# Shaping a Minibinder for a PH Domain Surface

The surface covered by the binder is built from β-strands, neighbouring loops and a short helical stretch, and it mixes charged side chains with aromatic rings and prolines. It belongs to a PH domain-containing protein from Bilateria. The binder is a helical miniprotein of 63 residues.

Target sequence: IHIKYVRVSQNRPLTRYLPTKDPTLDLVTFITSCGHNVDQCRHVMMTSSSCRGLLTKMTEGLGGRMRSWKKRWFVFDRSKKCLSYYVDSKESKPPRNIIYFQSIEDVFVDHLHQVNSPTPQLTFCLKTFDRMYYFVAASSDAMRIWIDVLFTGAEGHQNFL

Starting binder: MSDEEKERRIEHVISTFKIMAQLYGGELFGNPGLSEEERLDLIADFIEFAEEEINHLRSILRE

Predicted complex (target, then binder):
Amino acid sequence: IHIKYVRVSQNRPLTRYLPTKDPTLDLVTFITSCGHNVDQCRHVMMTSSSCRGLLTKMTEGLGGRMRSWKKRWFVFDRSKKCLSYYVDSKESKPPRNIIYFQSIEDVFVDHLHQVNSPTPQLTFCLKTFDRMYYFVAASSDAMRIWIDVLFTGAEGHQNFL
Amino acid sequence: MSDEEKERRIEHVISTFKIMAQLYGGELFGNPGLSEEERLDLIADFIEFAEEEINHLRSILRE
């Protein structure tokens, strides 16, 4: 059985066991063990339980266009068990949306290029049980970090019954 | 998509809408420090959220 886009490091076994429910998970330690240099990536701000940064999100609204791409401030928070996004980094208003961990099923690089992304090579997908979100990261390093970060919150992943 | 799966997705969208309406309502009506400009900005933000959810509901119904 092959788990695509869910591998977190070469030193971890490819198993059905995922770290998403581990109460002792330190996010910085985990992401560093995946081979990332978080301190060198200018586009993410990470603590033991959170990850923050700008991502450009696909939006389908009513305002004269079927699809647009809008920059948002994303906050991944393991203590709240959600991914939220805000209009800006002040986080002073309510978030524009909240995506709960229990709805997140998968995270992966967009290889299909069917959404007319402004930067296809930096585009990745967040699959929830009811829809697909498309994000453009600020850099290749940031994209890979975000994928691994978001997977630690993929509580909707059907890895066991 | 099965009818049961459609119903589950619709229920999730409505539940999310309820949560977000409570958050925006709490700020709009429970924060005496809001200026009129800030209040209007919050309303516009909620409208944008609602438009996305309406589009999503329409997409679910077409499947």
């Amino acid at each position: 059985i092959h788990i695509k886009y869910v591998r977190v490091s070469q030193n971890r076994p490819l198993t059905r066991y995922l770290p998403t429910k581990d109460p002792t998970l330190d996010l910085v330690t985990f992401i560093t063990s995946c081979g990332h240099n978080v301190d060198q990536c200018r586009h993410v701000m990470m603590t033991s339980s959170s990850c923050r940064g700008l991502l450009t999100k696909m939006t389908e609204g009513l305002g004269g266009r079927m699809r647009s791409w809008k920059k948002r401030w994303f906050v991944f928070d393991r203590s709240k068990k959600c991914l939220s996004y805000y209009v800006d980094s002040k986080e002073s208003k309510p978030p524009r949306n909240i995506i709960y961990f229990q709805s997140i099923e998968d995270v992966f690089v967009d290889h299909l290029h069917q959404v007319n992304s402004p930067t296809p090579q930096l585009t990745f997908c967040l699959k929830t049980f009811d829809r697909m979100y498309y994000f453009v990261a600020a850099s290749s390093d940031a994209m890979r970090i975000w994928i691994d970060v978001l997977f630690t919150g993929a509580e909707g992943h059907q890895n066991f019954l | 998509m099965s009818d049961e799966e459609k119903e589950r997705r619709i229920e999730h969208v409505i539940s999310t809408f309820k949560i977000m309406a409570q958050l925006y309502g709490g700020e709009l009506f429970g924060n005496p420090g809001l200026s009129e400009e800030e209040r209007l900005d919050l309303i516009a933000d909620f409208i944008e959220f609602a438009e996305e959810e309406i589009n999503h509901l329409r997409s679910i119904l077409r499947e």

Every structure and effect described here is computed, and none is measured. Each mutant carries one swap in the binder and is compared with the parent, the best design up to that point. The starting binder has no reliably predicted position on the target.

## 1. Met20Ile

Here the binder carries Met20Ile, which is predicted to underperform the parent in binding the target. The swap puts a β-branched side chain in place of flexible methionine in helix 1. Neither version docks reliably, so no contact explains the loss, and Met20 stays.

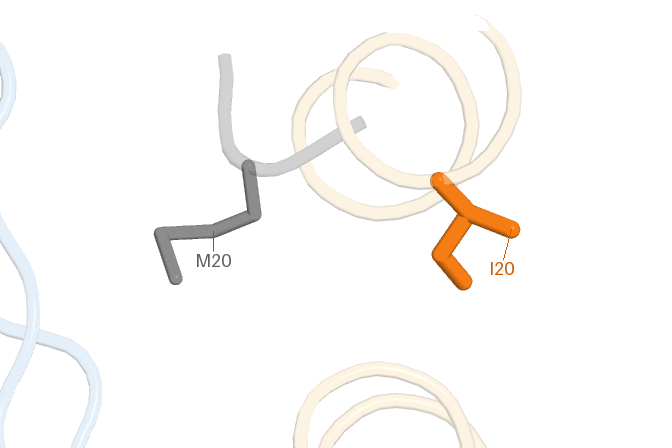
Met20Ile, with the old binder overlaid on the new pose, the old side chain gray and the new one orange; no target residue, blue in these close-ups, is near enough to draw. In every panel, a dashed line is a polar contact in that particular model; only those that persist from model to model count as bonds in the text.

## 2. His56Asn

Against the target, the His56Asn mutant is predicted to perform on par with the parent. Asn56, in helix 2, hydrogen-bonds to the target's Asp130, including its backbone, and rests against Asp130 and Arg131. An amide suits these polar partners, but the parent has no settled pose for comparison. His56 is retained.

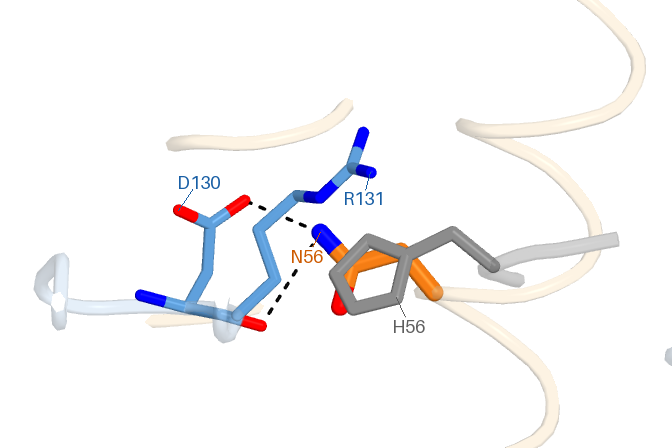
His56Asn with target residues Asp130 and Arg131.

## 3. Glu52Asp

Relative to the parent, Glu52Asp makes a poorer predicted binder. This helix 2 swap keeps the charge but shortens the side chain, and aspartate is less favorable in helices. Either could matter, although neither design is placed well enough to tell. The swap is dropped.

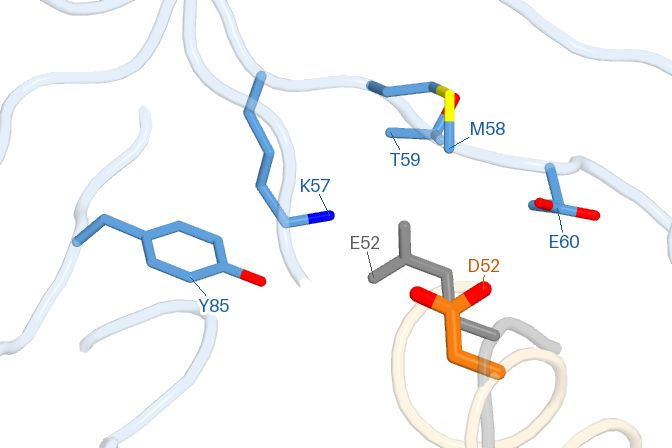
Glu52Asp with target residues Lys57, Met58, Thr59, Glu60 and Tyr85.

## 4. Glu52Arg

In the presence of Glu52Arg, predicted binding appears unaffected. The charge is reversed, while the side chain remains long and helix-friendly. Docking is still uncertain, but length may count for more than charge in this parent, which keeps Glu52.

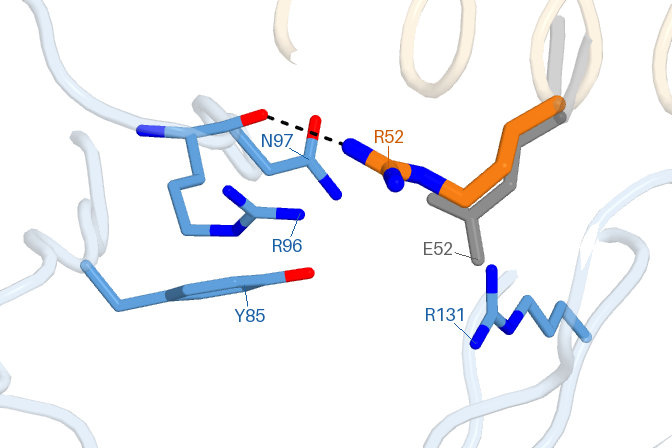
Glu52Arg, with the old binder overlaid on the new pose, and target residues Tyr85, Arg96, Asn97 and Arg131.

## 5. Phe49Arg

The binder carrying Phe49Arg is expected to underperform the parent. Replacing an aromatic ring in helix 2 with a charged chain could disturb hydrophobic packing, though no dependable pose supports that inference. Phe49 stays.

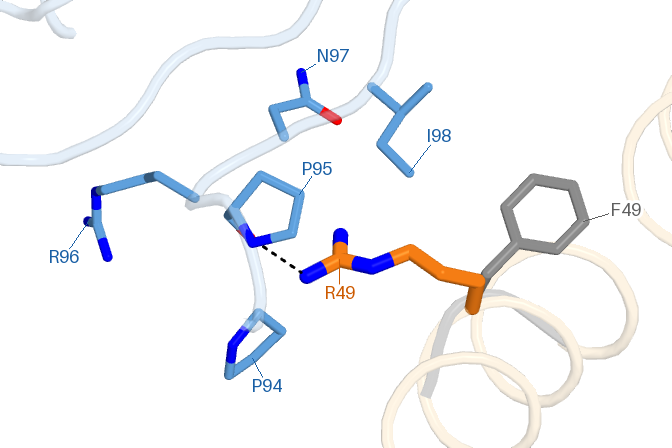
Phe49Arg, with the old binder overlaid on the new pose, and target residues Pro94, Pro95, Arg96, Asn97 and Ile98.

## 6. Tyr24Phe

The Tyr24Phe mutant performs about as well as the parent in the prediction. This helix 1 swap removes a hydroxyl and preserves the ring. With both designs uncertainly placed, the tie says little about the hydroxyl's role, and Tyr24 remains.

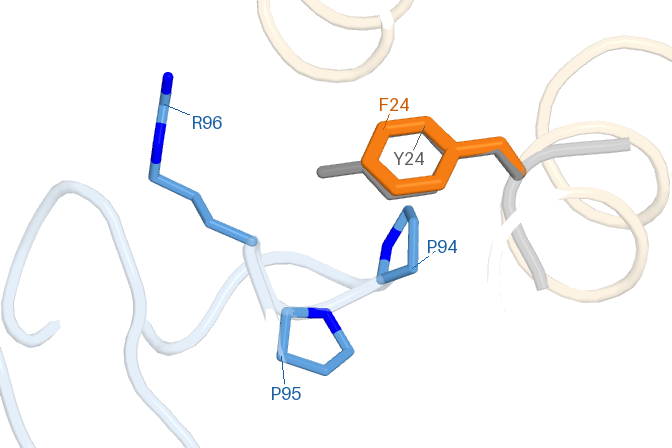
Tyr24Phe with target residues Pro94, Pro95 and Arg96.

## 7. Glu53Gln

Compared with the parent, Glu53Gln makes a weaker predicted binder. Glutamine is nearly the same size as glutamate, which points to the lost negative charge in helix 2 as a possible cause. No partner can be assigned in either design, and Glu53 is kept.

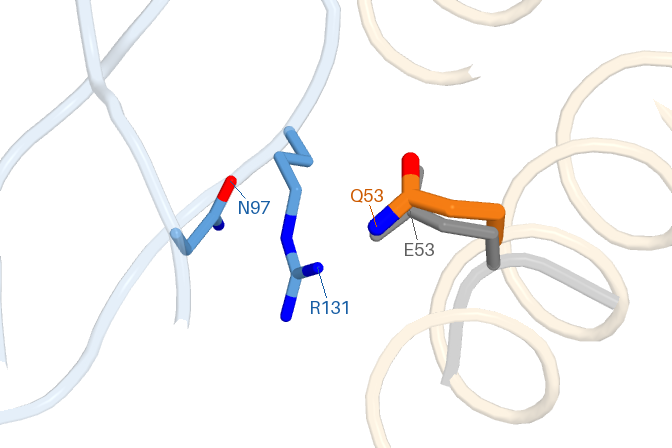
Glu53Gln with target residues Asn97 and Arg131.

## 8. Leu42Ile

With Leu42Ile, computed binding appears unchanged. The swap moves a branch point in a hydrophobic side chain of helix 2 without changing its bulk. Neither design finds a firm position, and Leu42 stays.

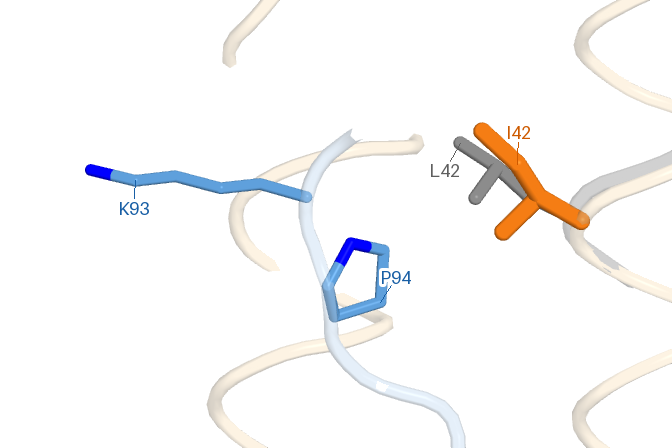
Leu42Ile with target residues Lys93 and Pro94.

## 9. Glu52Thr

Here the binder carries Glu52Thr, which is predicted to bind less well than the parent and is dropped. Docking remains unresolved. Threonine and aspartate both lose ground while arginine holds level, suggesting that position 52 prefers a long side chain that suits a helix.

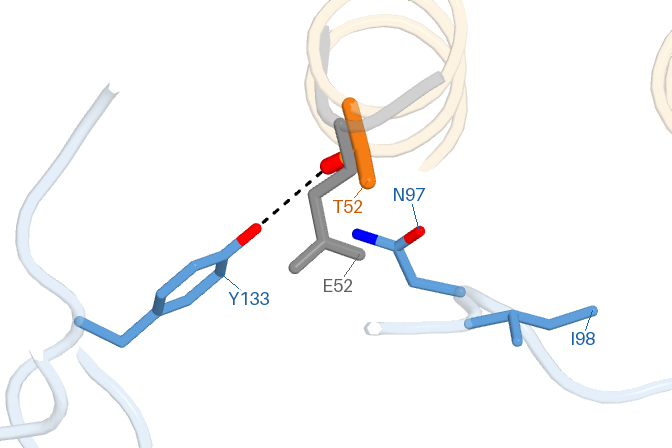
Glu52Thr, with the old binder overlaid on the new pose, and target residues Asn97, Ile98 and Tyr133.

## 10. Glu7Val

Against the target, the Glu7Val mutant is predicted to perform better than the parent. The binder now takes a defined position, yet Val7, early in helix 1, makes no lasting contact with the target. The benefit may be indirect, through the lower negative charge or a change within the helix. This mutant becomes the parent.

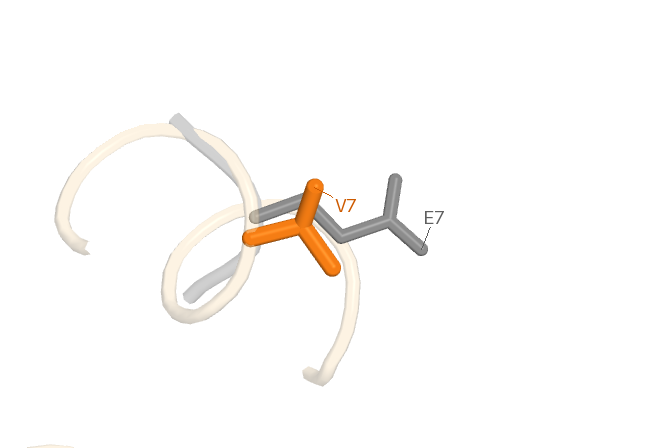
Glu7Val, with no target residue near enough to draw.

## 11. Glu53Arg

Relative to the parent, Glu53Arg makes a far poorer predicted binder. The parent's Glu53 forms a salt bridge with the target's Arg131, whereas the mutant no longer docks reliably. Arginine would set like charges face to face. Together with the glutamine result, this suggests a need for an acid here, and Glu53 stays.

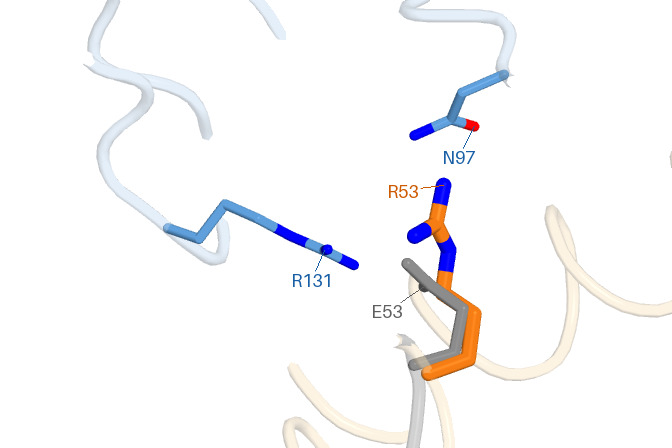
Glu53Arg, with the mutant overlaid on the parent's pose, and target residues Asn97 and Arg131.

## 12. Arg9Lys

In the presence of Arg9Lys, predicted binding appears greatly enhanced. Both side chains lie against the target's Phe129 and Asp130 from helix 1, and both offer a hydrocarbon stem and a positive tip suited to that pair. The unchanged contacts do not explain so large a gain. Lys9 is carried forward.

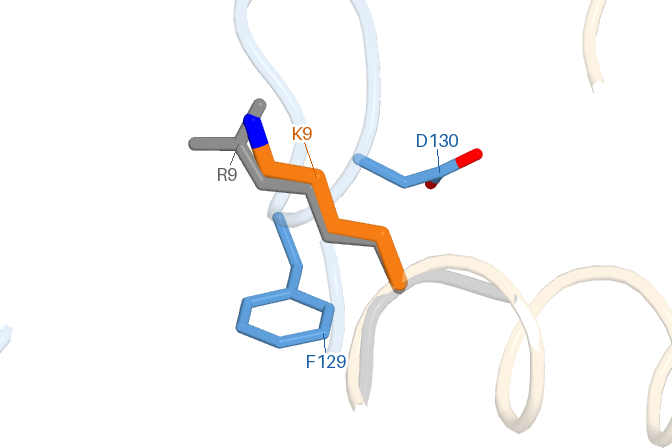
Arg9Lys with target residues Phe129 and Asp130.

## 13. His12Tyr

The binder carrying His12Tyr is predicted to outperform the parent. His12, in helix 1, rests on the target's Phe129 and Asp130, and tyrosine keeps both contacts while reaching Ser103. The larger ring probably covers this patch more fully, although the binder's Arg8 loses touch with Phe129. Tyr12 joins the parent.

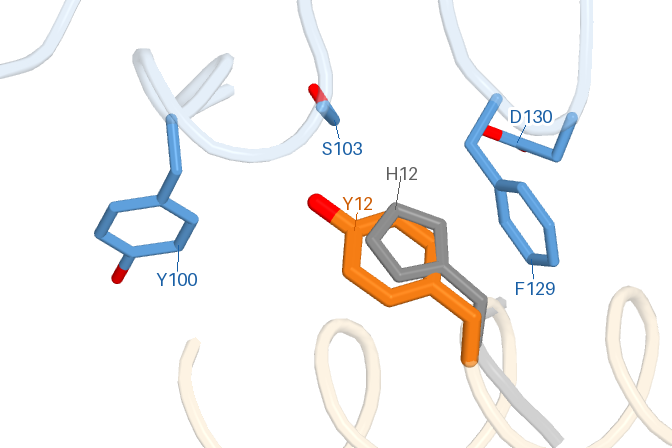
His12Tyr with target residues Tyr100, Ser103, Phe129 and Asp130.

## 14. Glu51Gln

The Glu51Gln mutant performs on par with the parent in predicted binding. Glu51, in helix 2, leans on the target's Leu62, while glutamine has no persistent partner. That contact seems to contribute little, and the parent is unchanged.

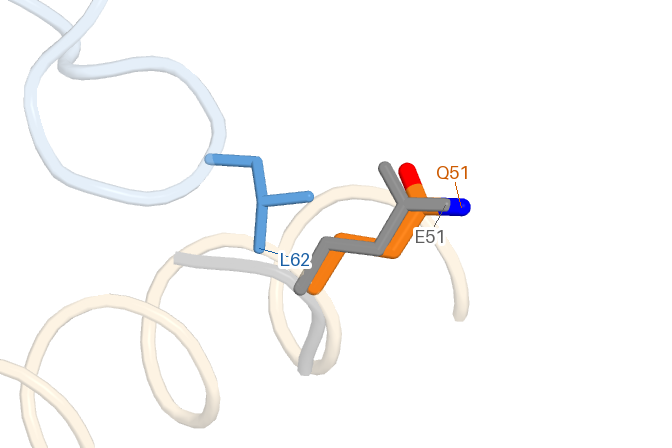
Glu51Gln with target residue Leu62.

## 15. His56Asp

Compared with the parent, His56Asp makes a much weaker predicted binder. His56 hydrogen-bonds to the target's Asp130, its backbone and Arg131, and also rests against Arg131. With aspartate, the binder loses its defined position. Since the similarly sized asparagine is tolerated in the starting design, repulsion from Asp130 is a likely cause. His56 stays.

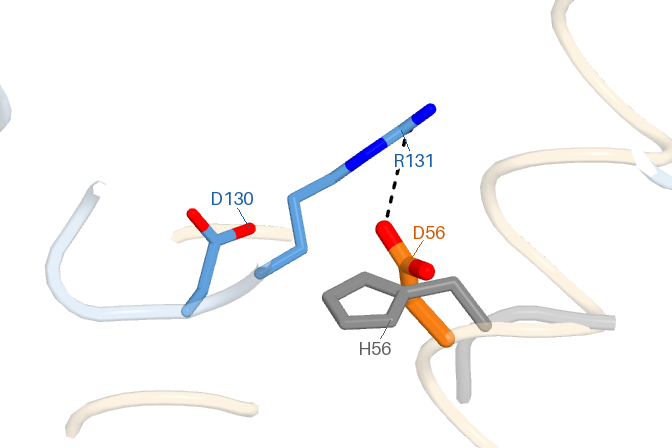
His56Asp with target residues Asp130 and Arg131.

## 16. Glu48Thr

With Glu48Thr, predicted binding appears unaffected. Glu48, in helix 2, forms salt bridges with the target's Lys70 and Arg96, whereas threonine only grazes Arg96. Meanwhile, the binder's Tyr12 gains a hydrogen bond to the target's Ser103. That bond may compensate, or the bridges may be worth little. Glu48 is retained.

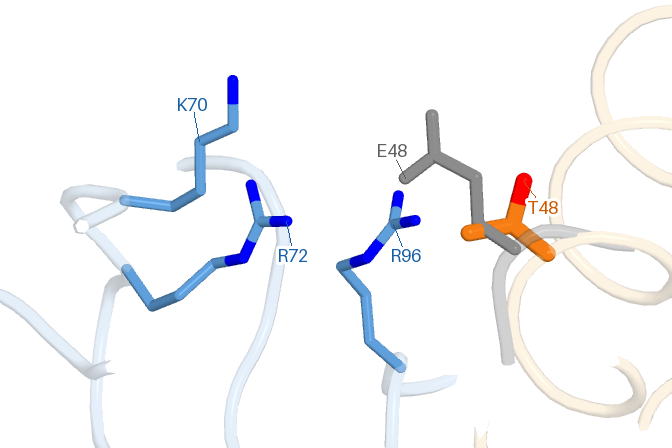
Glu48Thr with target residues Lys70, Arg72 and Arg96.

## 17. Asp45Glu

Here the binder carries Asp45Glu, which is expected to match the parent in binding. Asp45, in helix 2, forms salt bridges with the target's Lys93 and Arg96, but the longer glutamate lies against Val87 instead. These particular bridges also seem dispensable. The parent keeps Asp45.

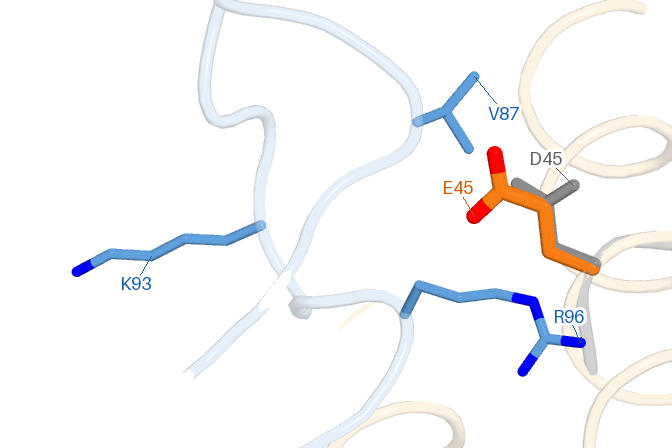
Asp45Glu with target residues Val87, Lys93 and Arg96.

## 18. Thr16Val

Against the target, the Thr16Val mutant is predicted to perform better than the parent. Thr16, in helix 1, has no stable target contact, while valine nestles against the target's Tyr100. A methyl in place of a hydroxyl plausibly suits that aromatic ring. The binder's Tyr12 also gains a hydrogen bond to the target's Ser103, and its Glu48 loses the bridge to Lys70. Val16 is carried forward.

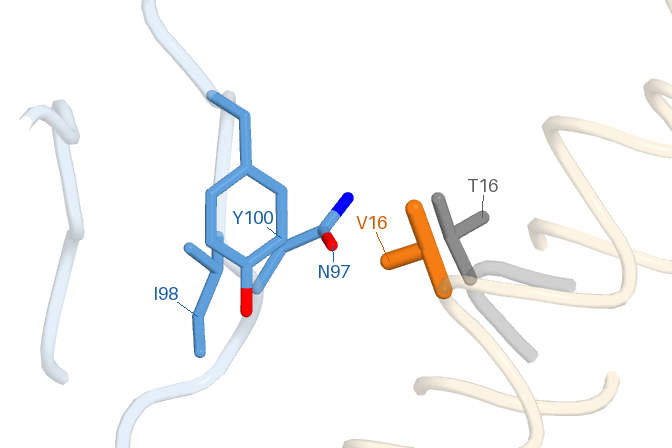
Thr16Val with target residues Asn97, Ile98 and Tyr100.

## 19. Lys9Arg

Relative to the parent, Lys9Arg makes an equivalent predicted binder. Arginine keeps the contacts with the target's Phe129 and Asp130 and adds a hydrogen bond to the Phe129 backbone. Lysine's earlier advantage thus seems to depend on context, since the parent now carries Tyr12 and Val16. Lys9 stays.

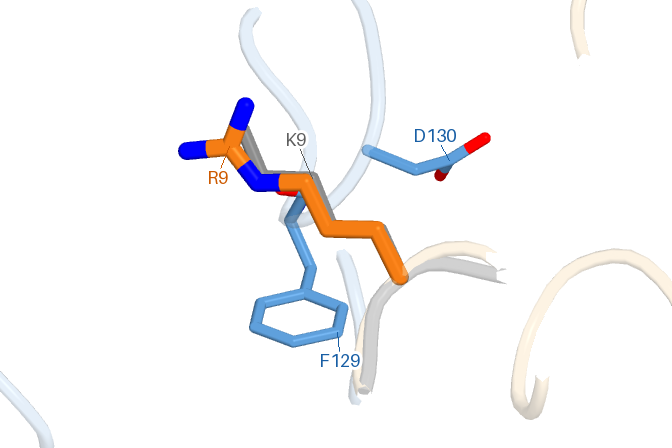
Lys9Arg with target residues Phe129 and Asp130.

## What the target wants from a binder

The best design is mutant 18, which combines Glu7Val, Arg9Lys, His12Tyr and Thr16Val, all in helix 1. It has a confidently modelled interface and is predicted to bind far better than the starting design.

Final binder: MSDEEKVRKIEYVISVFKIMAQLYGGELFGNPGLSEEERLDLIADFIEFAEEEINHLRSILRE

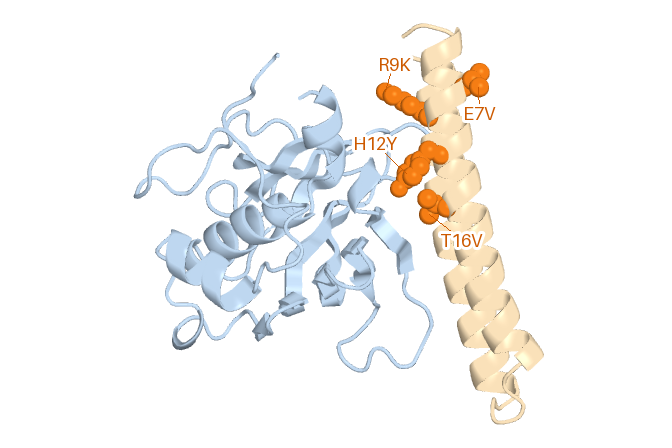
The final complex, with the target pale blue, the binder pale orange and the side chains that differ from the start as orange spheres.

In helix 1, the predictions favor tyrosine at position 12, spanning the target's Ser103, Phe129 and Asp130, and nonpolar valine at 16, against its Tyr100. Position 9 suits lysine, or equally arginine in the final setting. Valine is preferred to glutamate at 7, away from the interface.

Further along, the binder's Met20 covers the target's Arg96 to Ile98, its Tyr24 and Leu42 meet Pro94, and its Phe49 lies on Asn97. Swaps made before the pose settles tentatively favor keeping methionine at 20 and the ring at 49, and tolerate close relatives at 24 and 42.

In helix 2, the predictions favor an acid at 53 facing the target's Arg131, a neutral hydrogen-bonding side chain at 56 beside its Asp130, and a long side chain at 52, where glutamate pairs with its Arg96. Positions 45, 48 and 51 each tolerate the swap tried. The predictions weigh against short side chains at 52 and, most strongly, against a positive charge at 53 or a negative charge at 56.